Engineer: A tyrosine sits in a short helical stretch of our target, a eukaryotic yippee-like protein, and the binder is a nanobody.

The target sequence is MGRLFVETLSGPKIFKCKCCKVDFASHDDIVSKDFQGRFGRAYLFRNVVNVSLGPIEERELISGLHTVNDIYCSSCQQILGWRYEKAYEPSQKYKEGMYILEKERMLKEGW

The starting nanobody is QVQLQESGGGLVQPGGSLRLSCAASGSVPDNIVMGWYRQAPGKQREPVAISYDETYFKYAEPVKGRFTISRDNAQNKVYLQMNSLKPEDTAVYYCWLLILATNTNSWGQGTQVTVSS

In silico complex, binder last:
Amino acid sequence: MGRLFVETLSGPKIFKCKCCKVDFASHDDIVSKDFQGRFGRAYLFRNVVNVSLGPIEERELISGLHTVNDIYCSSCQQILGWRYEKAYEPSQKYKEGMYILEKERMLKEGW
Amino acid sequence: QVQLQESGGGLVQPGGSLRLSCAASGSVPDNIVMGWYRQAPGKQREPVAISYDETYFKYAEPVKGRFTISRDNAQNKVYLQMNSLKPEDTAVYYCWLLILATNTNSWGQGTQVTVSS
Repeated sequence: MGRLFVETLSGPKIFKCKCCKVDFASHDDIVSKDFQGRFGRAYLFRNVVNVSLGPIEERELISGLHTVNDIYCSSCQQILGWRYEKAYEPSQKYKEGMYILEKERMLKEGW
Repeated sequence: QVQLQESGGGLVQPGGSLRLSCAASGSVPDNIVMGWYRQAPGKQREPVAISYDETYFKYAEPVKGRFTISRDNAQNKVYLQMNSLKPEDTAVYYCWLLILATNTNSWGQGTQVTVSS
């Protein structure tokens, strides 16, 4: 994989890739810290950068049936979590278009 | 427990306006998401407008440009200004609140909005 243009976020509290240190998300974009990913706690973000989307898949989650895309660091290809495409349960639709990043995949630098 | 009370529904002609209000009472914590859903007869309840905080809002595509959500965190109230109403907007409108710390939903009893000539 060749080098890609890497987007840089502004602000004091930025989550970064644990492996390659590219920016992913601002702390200000956290919607919830009480989510669960594949391998542990995850944060729900309303926006992220420097990620690539995998194919849309149907997935039965604890909160019900969803369609999701797995998401990957666009620089180092580490799997990070997923993006919610559709929630079939009405009470879950608030997270459509938002991203889960697993805590174990993120680094807080300088804060 | 959180209780939600809606008001402001009614009958209007196409092109008219209504403003819905919802007050949250009881043990309302910090860091809540509030919004409006609607359910037309024979359809599933669906989101209309969601206020994630005082500055970040999302709207369903059919209502963009016509509906405006606003929020008063000091009074734990959320409002929906509905302009240019169409017959397709006819539904029961429900206030909705999510407590982020516990991932707990609360719903109001609903208020009927009917758009008819």

How should I read the mutants?

Analyst: All structures and binding effects are computed rather than measured, and may be mistaken. Each mutant is compared with the parent sequence, meaning the best design so far. Numbering runs sequentially along each chain, with no antibody scheme.

Engineer: What does N to H at position 105, in the nanobody's CDR3, do?

Analyst: The starting design has no reliable docked pose, so N105 has no assignable partner. Histidine is predicted to impair binding. The pose stays uncertain, leaving no contacts to explain why.

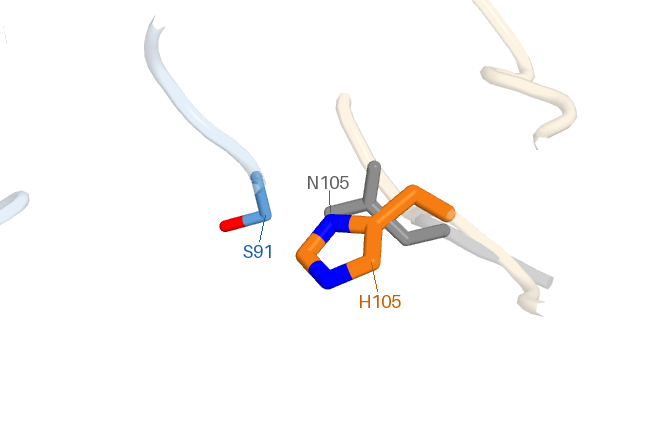
N to H at position 105 near target S91, with the old side chain gray, the new one orange and target residues blue. Throughout, dashed lines are the polar contacts of just the one model drawn; the text follows the consensus of the predictions, so the two can differ.

Engineer: And N to E at position 105?

Analyst: Replacing the same unplaced asparagine with glutamate is also predicted to impair binding. It adds a negative charge, but the complex remains too uncertain to blame that.

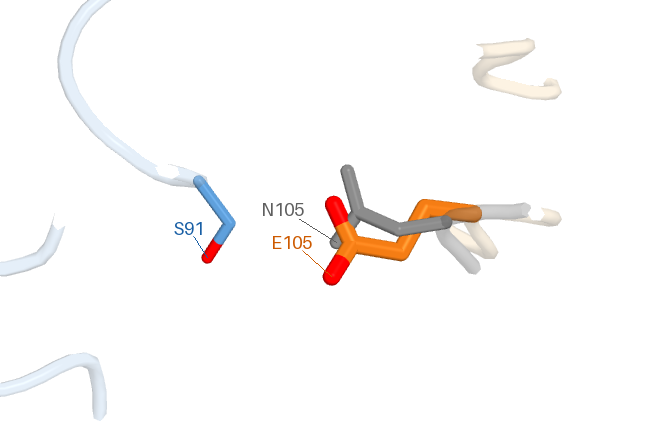
N to E at position 105, with target S91.

Engineer: How about N to W at position 103?

Analyst: N103, also in CDR3, has no dependable contacts yet. The prediction is that tryptophan impairs binding. Its large ring offers more surface to bury, but no convincing pose emerges.

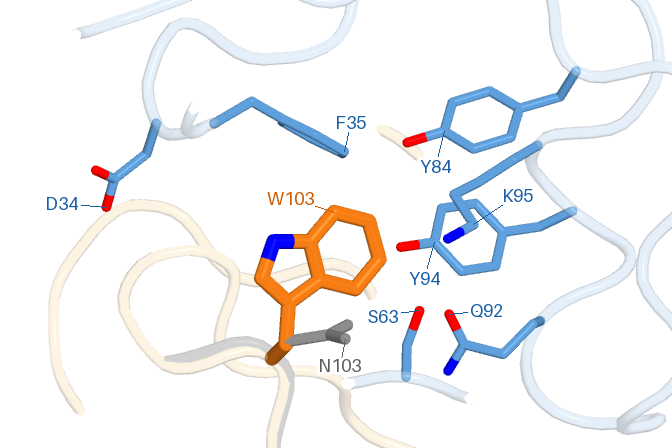
N to W at position 103, with the old binder laid onto the new pose and target residues including D34, Q92 and Y94.

Engineer: What about A to L at position 101?

Analyst: This CDR3 alanine likewise has no established partner. Leucine is predicted to impair binding. The docking is still unresolved, so the cause is unclear, and the starting design remains the parent sequence.

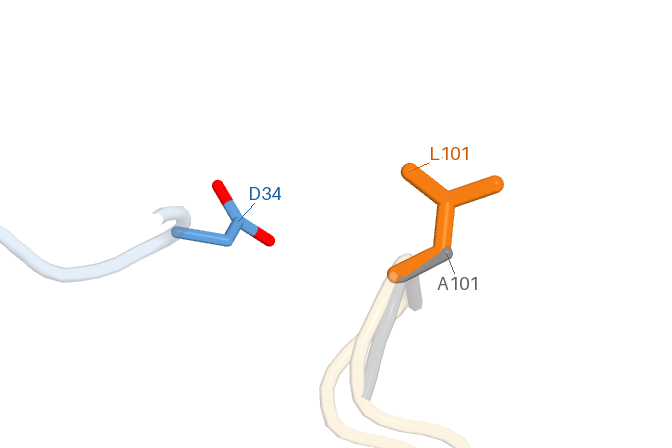
A to L at position 101, with target D34.

Engineer: In CDR1, what comes of V to L at position 33?

Analyst: V33 has no contacts we can trust. This mutation is predicted to improve binding greatly, and the mutant becomes the parent sequence. A credible pose appears, with L33 against target Y94, that helical tyrosine. Leucine reaches one carbon farther than valine, which probably lets it meet the ring and settle the interface.

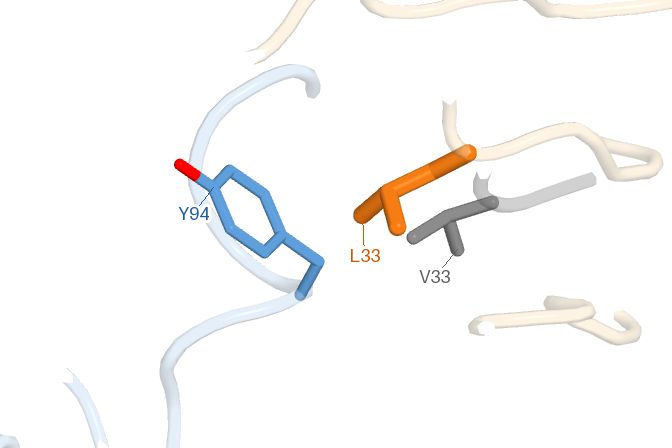
V to L at position 33, with target Y94.

Engineer: What happens with K to L at position 58?

Analyst: K58, in CDR2, hydrogen-bonds to the backbone of target E96. Leucine is predicted to impair binding severely. The pose becomes unreliable again. A hydrocarbon side chain cannot donate that bond, which suggests the lysine helps hold the nanobody in register.

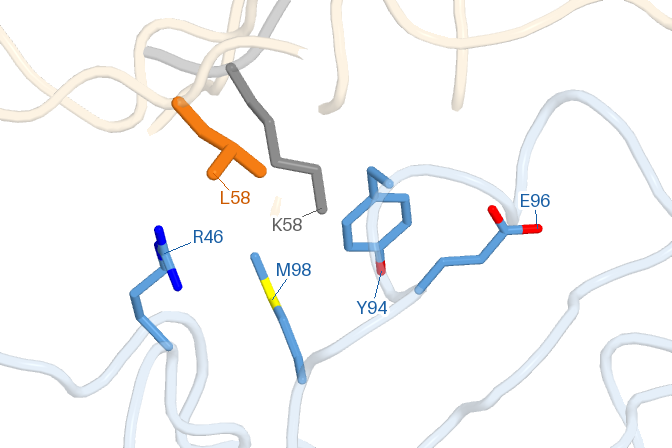
K to L at position 58, with target R46, Y94, E96 and M98.

Engineer: And L to Y at position 98?

Analyst: The nanobody's L98, in CDR3, rests against target Y94. With tyrosine, binding is predicted to be heavily impaired. The new ring still touches target Y94, but nanobody Q44, Y52 and Y56 lose their packing on target P90, V31 and M98, respectively. The extra bulk may shift the whole nanobody.

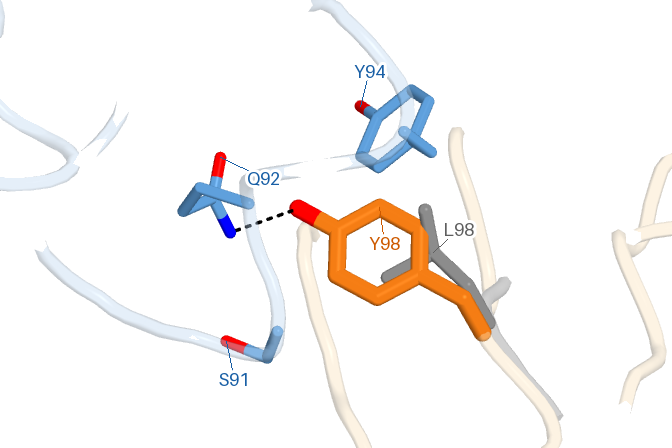
L to Y at position 98, with target S91, Q92 and Y94.

Engineer: What does Y to F at position 56 do?

Analyst: Y56, in CDR2, lies against target R46 and M98. Phenylalanine is predicted to improve binding, so it joins L33 in the parent sequence. It keeps both partners, and the contacts alone don't explain the gain. Possibly the ring does the useful work against the arginine and methionine, while the hydroxyl is costly to draw out of water.

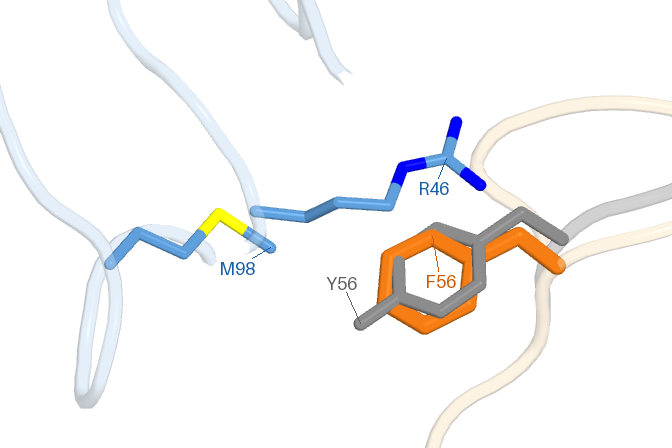
Y to F at position 56, with target R46 and M98.

Engineer: How does L to P at position 33 fare?

Analyst: L33 leans on target Y94. Proline there is predicted to impair binding sharply. No trustworthy pose survives. Proline has less reach and constrains the backbone, and either could undo the fit against the tyrosine.

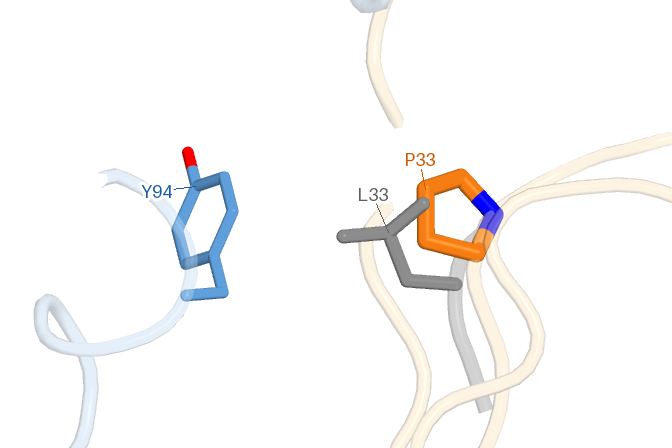
L to P at position 33, with target Y94.

Engineer: What about Y to L at position 52?

Analyst: Y52, in CDR2, hydrogen-bonds to the backbone of target Y94 and packs against both that residue and target M98. The mutation is predicted to impair binding by a wide margin. Leucine retains only the methionine contact, and nanobody F56 loses its own contact with that methionine. Nanobody K58 gains a bond to the target's Y94 backbone, apparently without making up the loss. Tyrosine probably suits this spot because it supplies a broad ring and a hydrogen-bonding group together.

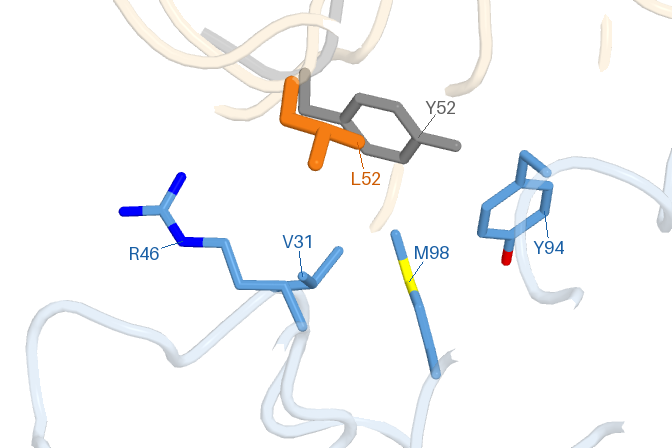
Y to L at position 52, with target V31, R46, Y94 and M98.

Engineer: Back in CDR3, what of N to M at position 105?

Analyst: In the current parent sequence, N105 only grazes target S91. Methionine is predicted to impair binding substantially. It does pack against that serine, but nanobody N103 loses its hydrogen bond to target Q92. The added contact may come at the price of displacing the loop.

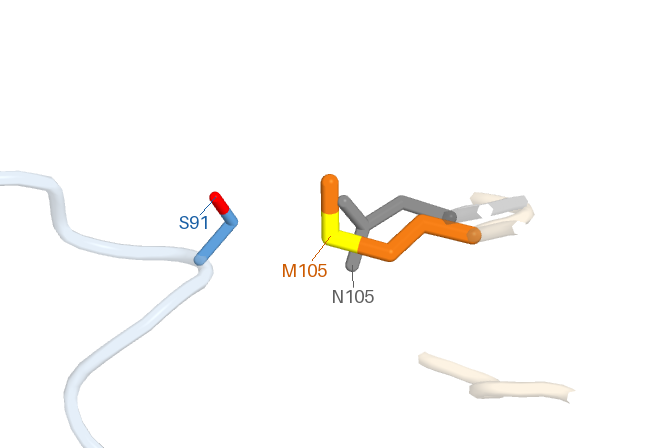
N to M at position 105, with target S91.

Engineer: And L to V at position 100?

Analyst: L100, in CDR3, spans target S32 and Y94. For valine, the prediction is greatly impaired binding. It keeps the serine contact and loses the tyrosine, most likely because it is too short to reach both.

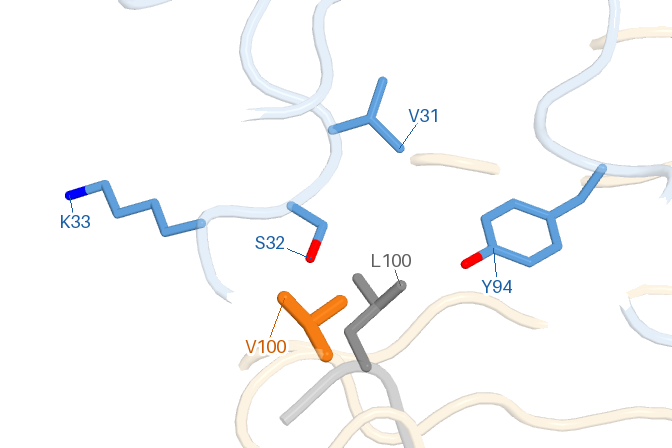
L to V at position 100, with target V31, S32, K33 and Y94.

Engineer: What does L to F at position 33 give?

Analyst: It replaces the leucine that meets target Y94, and it is predicted to impair binding. F33 touches target V31 as well as Y94, but nanobody L100 loses both target S32 and Y94. The larger ring seems to crowd out a useful neighbor.

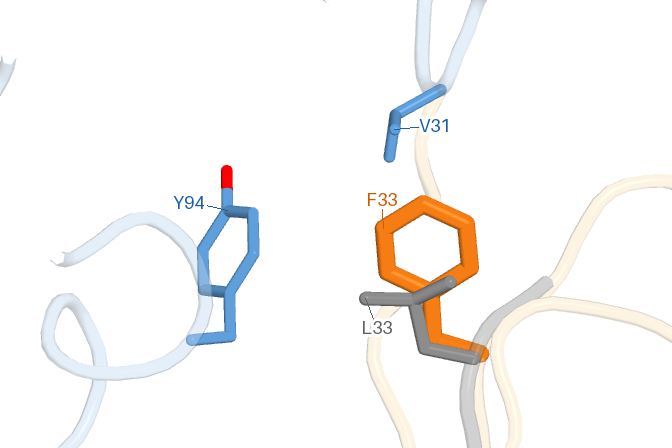
L to F at position 33, with target V31 and Y94.

Engineer: And L to R at position 33?

Analyst: Again the leucine against target Y94 is exchanged. Arginine is predicted to impair binding drastically, and the docking becomes uncertain. A long, charged side chain is probably hard to bury here. Across valine, proline, phenylalanine and arginine, the pattern suggests a space suited to leucine's size and nonpolar character.

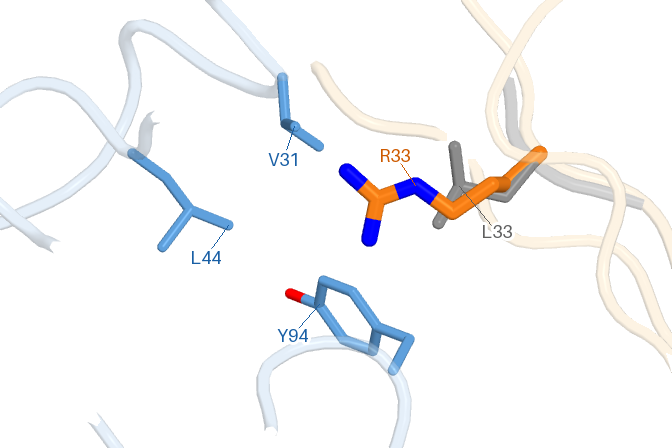
L to R at position 33, with the mutant laid onto the earlier design's pose and target V31, L44 and Y94.

Engineer: With F56 in the parent sequence, what does L to Y at position 98 do?

Analyst: Nanobody L98 still sits against target Y94. Tyrosine is again predicted to impair binding, though by less than before. It keeps that contact and forms a hydrogen bond to target Q92, while nanobody N103 loses its bond to the same glutamine. One bond is merely traded for another, and in both backgrounds the ring appears to disturb other contacts.

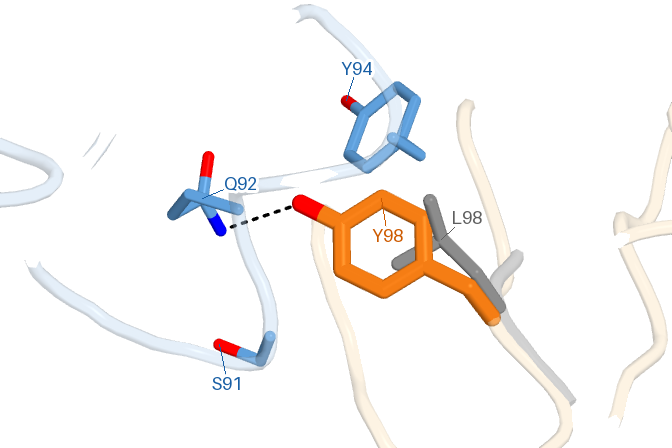
L to Y at position 98 in the F56 background, with target S91, Q92 and Y94.

Engineer: How about L to I at position 98?

Analyst: This swaps the leucine beside target Y94 for its isomer. Isoleucine is predicted to improve binding and enters the parent sequence. It touches the same tyrosine, so the contacts don't reveal why. Branching nearer the backbone may give a snugger fit without the bulk of an aromatic ring.

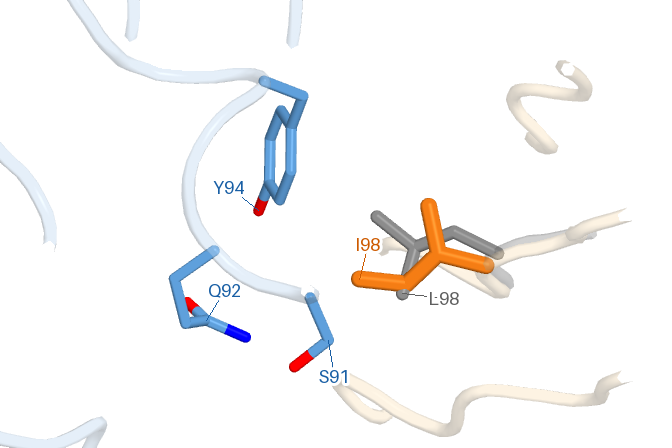
L to I at position 98, with target S91, Q92 and Y94.

Engineer: Which design comes out best overall?

Analyst: The one combining V to L at position 33, Y to F at position 56 and L to I at position 98. It is predicted to bind far better than the start, with a confidently modelled interface.

Its sequence is QVQLQESGGGLVQPGGSLRLSCAASGSVPDNILMGWYRQAPGKQREPVAISYDETFFKYAEPVKGRFTISRDNAQNKVYLQMNSLKPEDTAVYYCWLIILATNTNSWGQGTQVTVSS

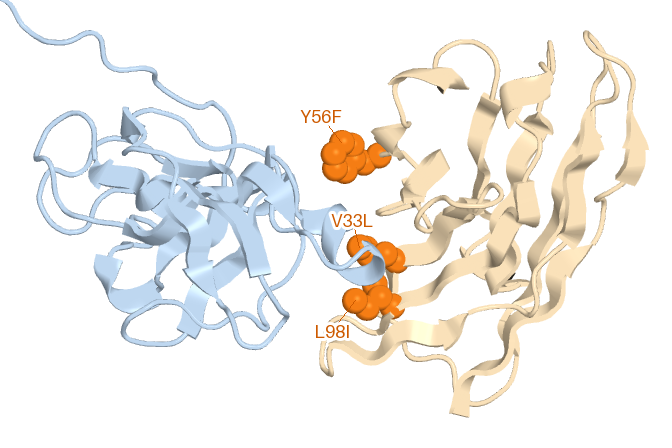
The whole final complex, with the target pale blue, the nanobody pale orange and side chains that differ from the start as orange spheres.

Engineer: So what does this target want from a binder?

Analyst: Above all, the predictions favor close nonpolar packing around target Y94, supplied by nanobody L33, I50, Y52, W96, I98 and L100. They prefer leucine at 33 and 100, isoleucine at 98, and tyrosine at 52, which also bonds to the target's backbone. Nearby, they favor phenylalanine at 56 against target R46 and M98, and lysine at 58 to reach the backbone of target E96. Asparagine fares best among the residues tried at 105, and N103's bond to target Q92 looks worth preserving.

Other modelled contacts go untested by mutation. Nanobody D53 forms a salt bridge with target R46, while framework residues Y37 and Q44 meet target P90, P47 meets target K93, and W107 meets target S91.

The predictions argue against shortening the side chains around target Y94, putting aromatic rings at nanobody positions 33 or 98, placing proline or arginine at 33, and replacing the hydrogen-bonding residues at 52 and 58 with leucine. They also disfavor gaining one contact at the expense of a neighbor's.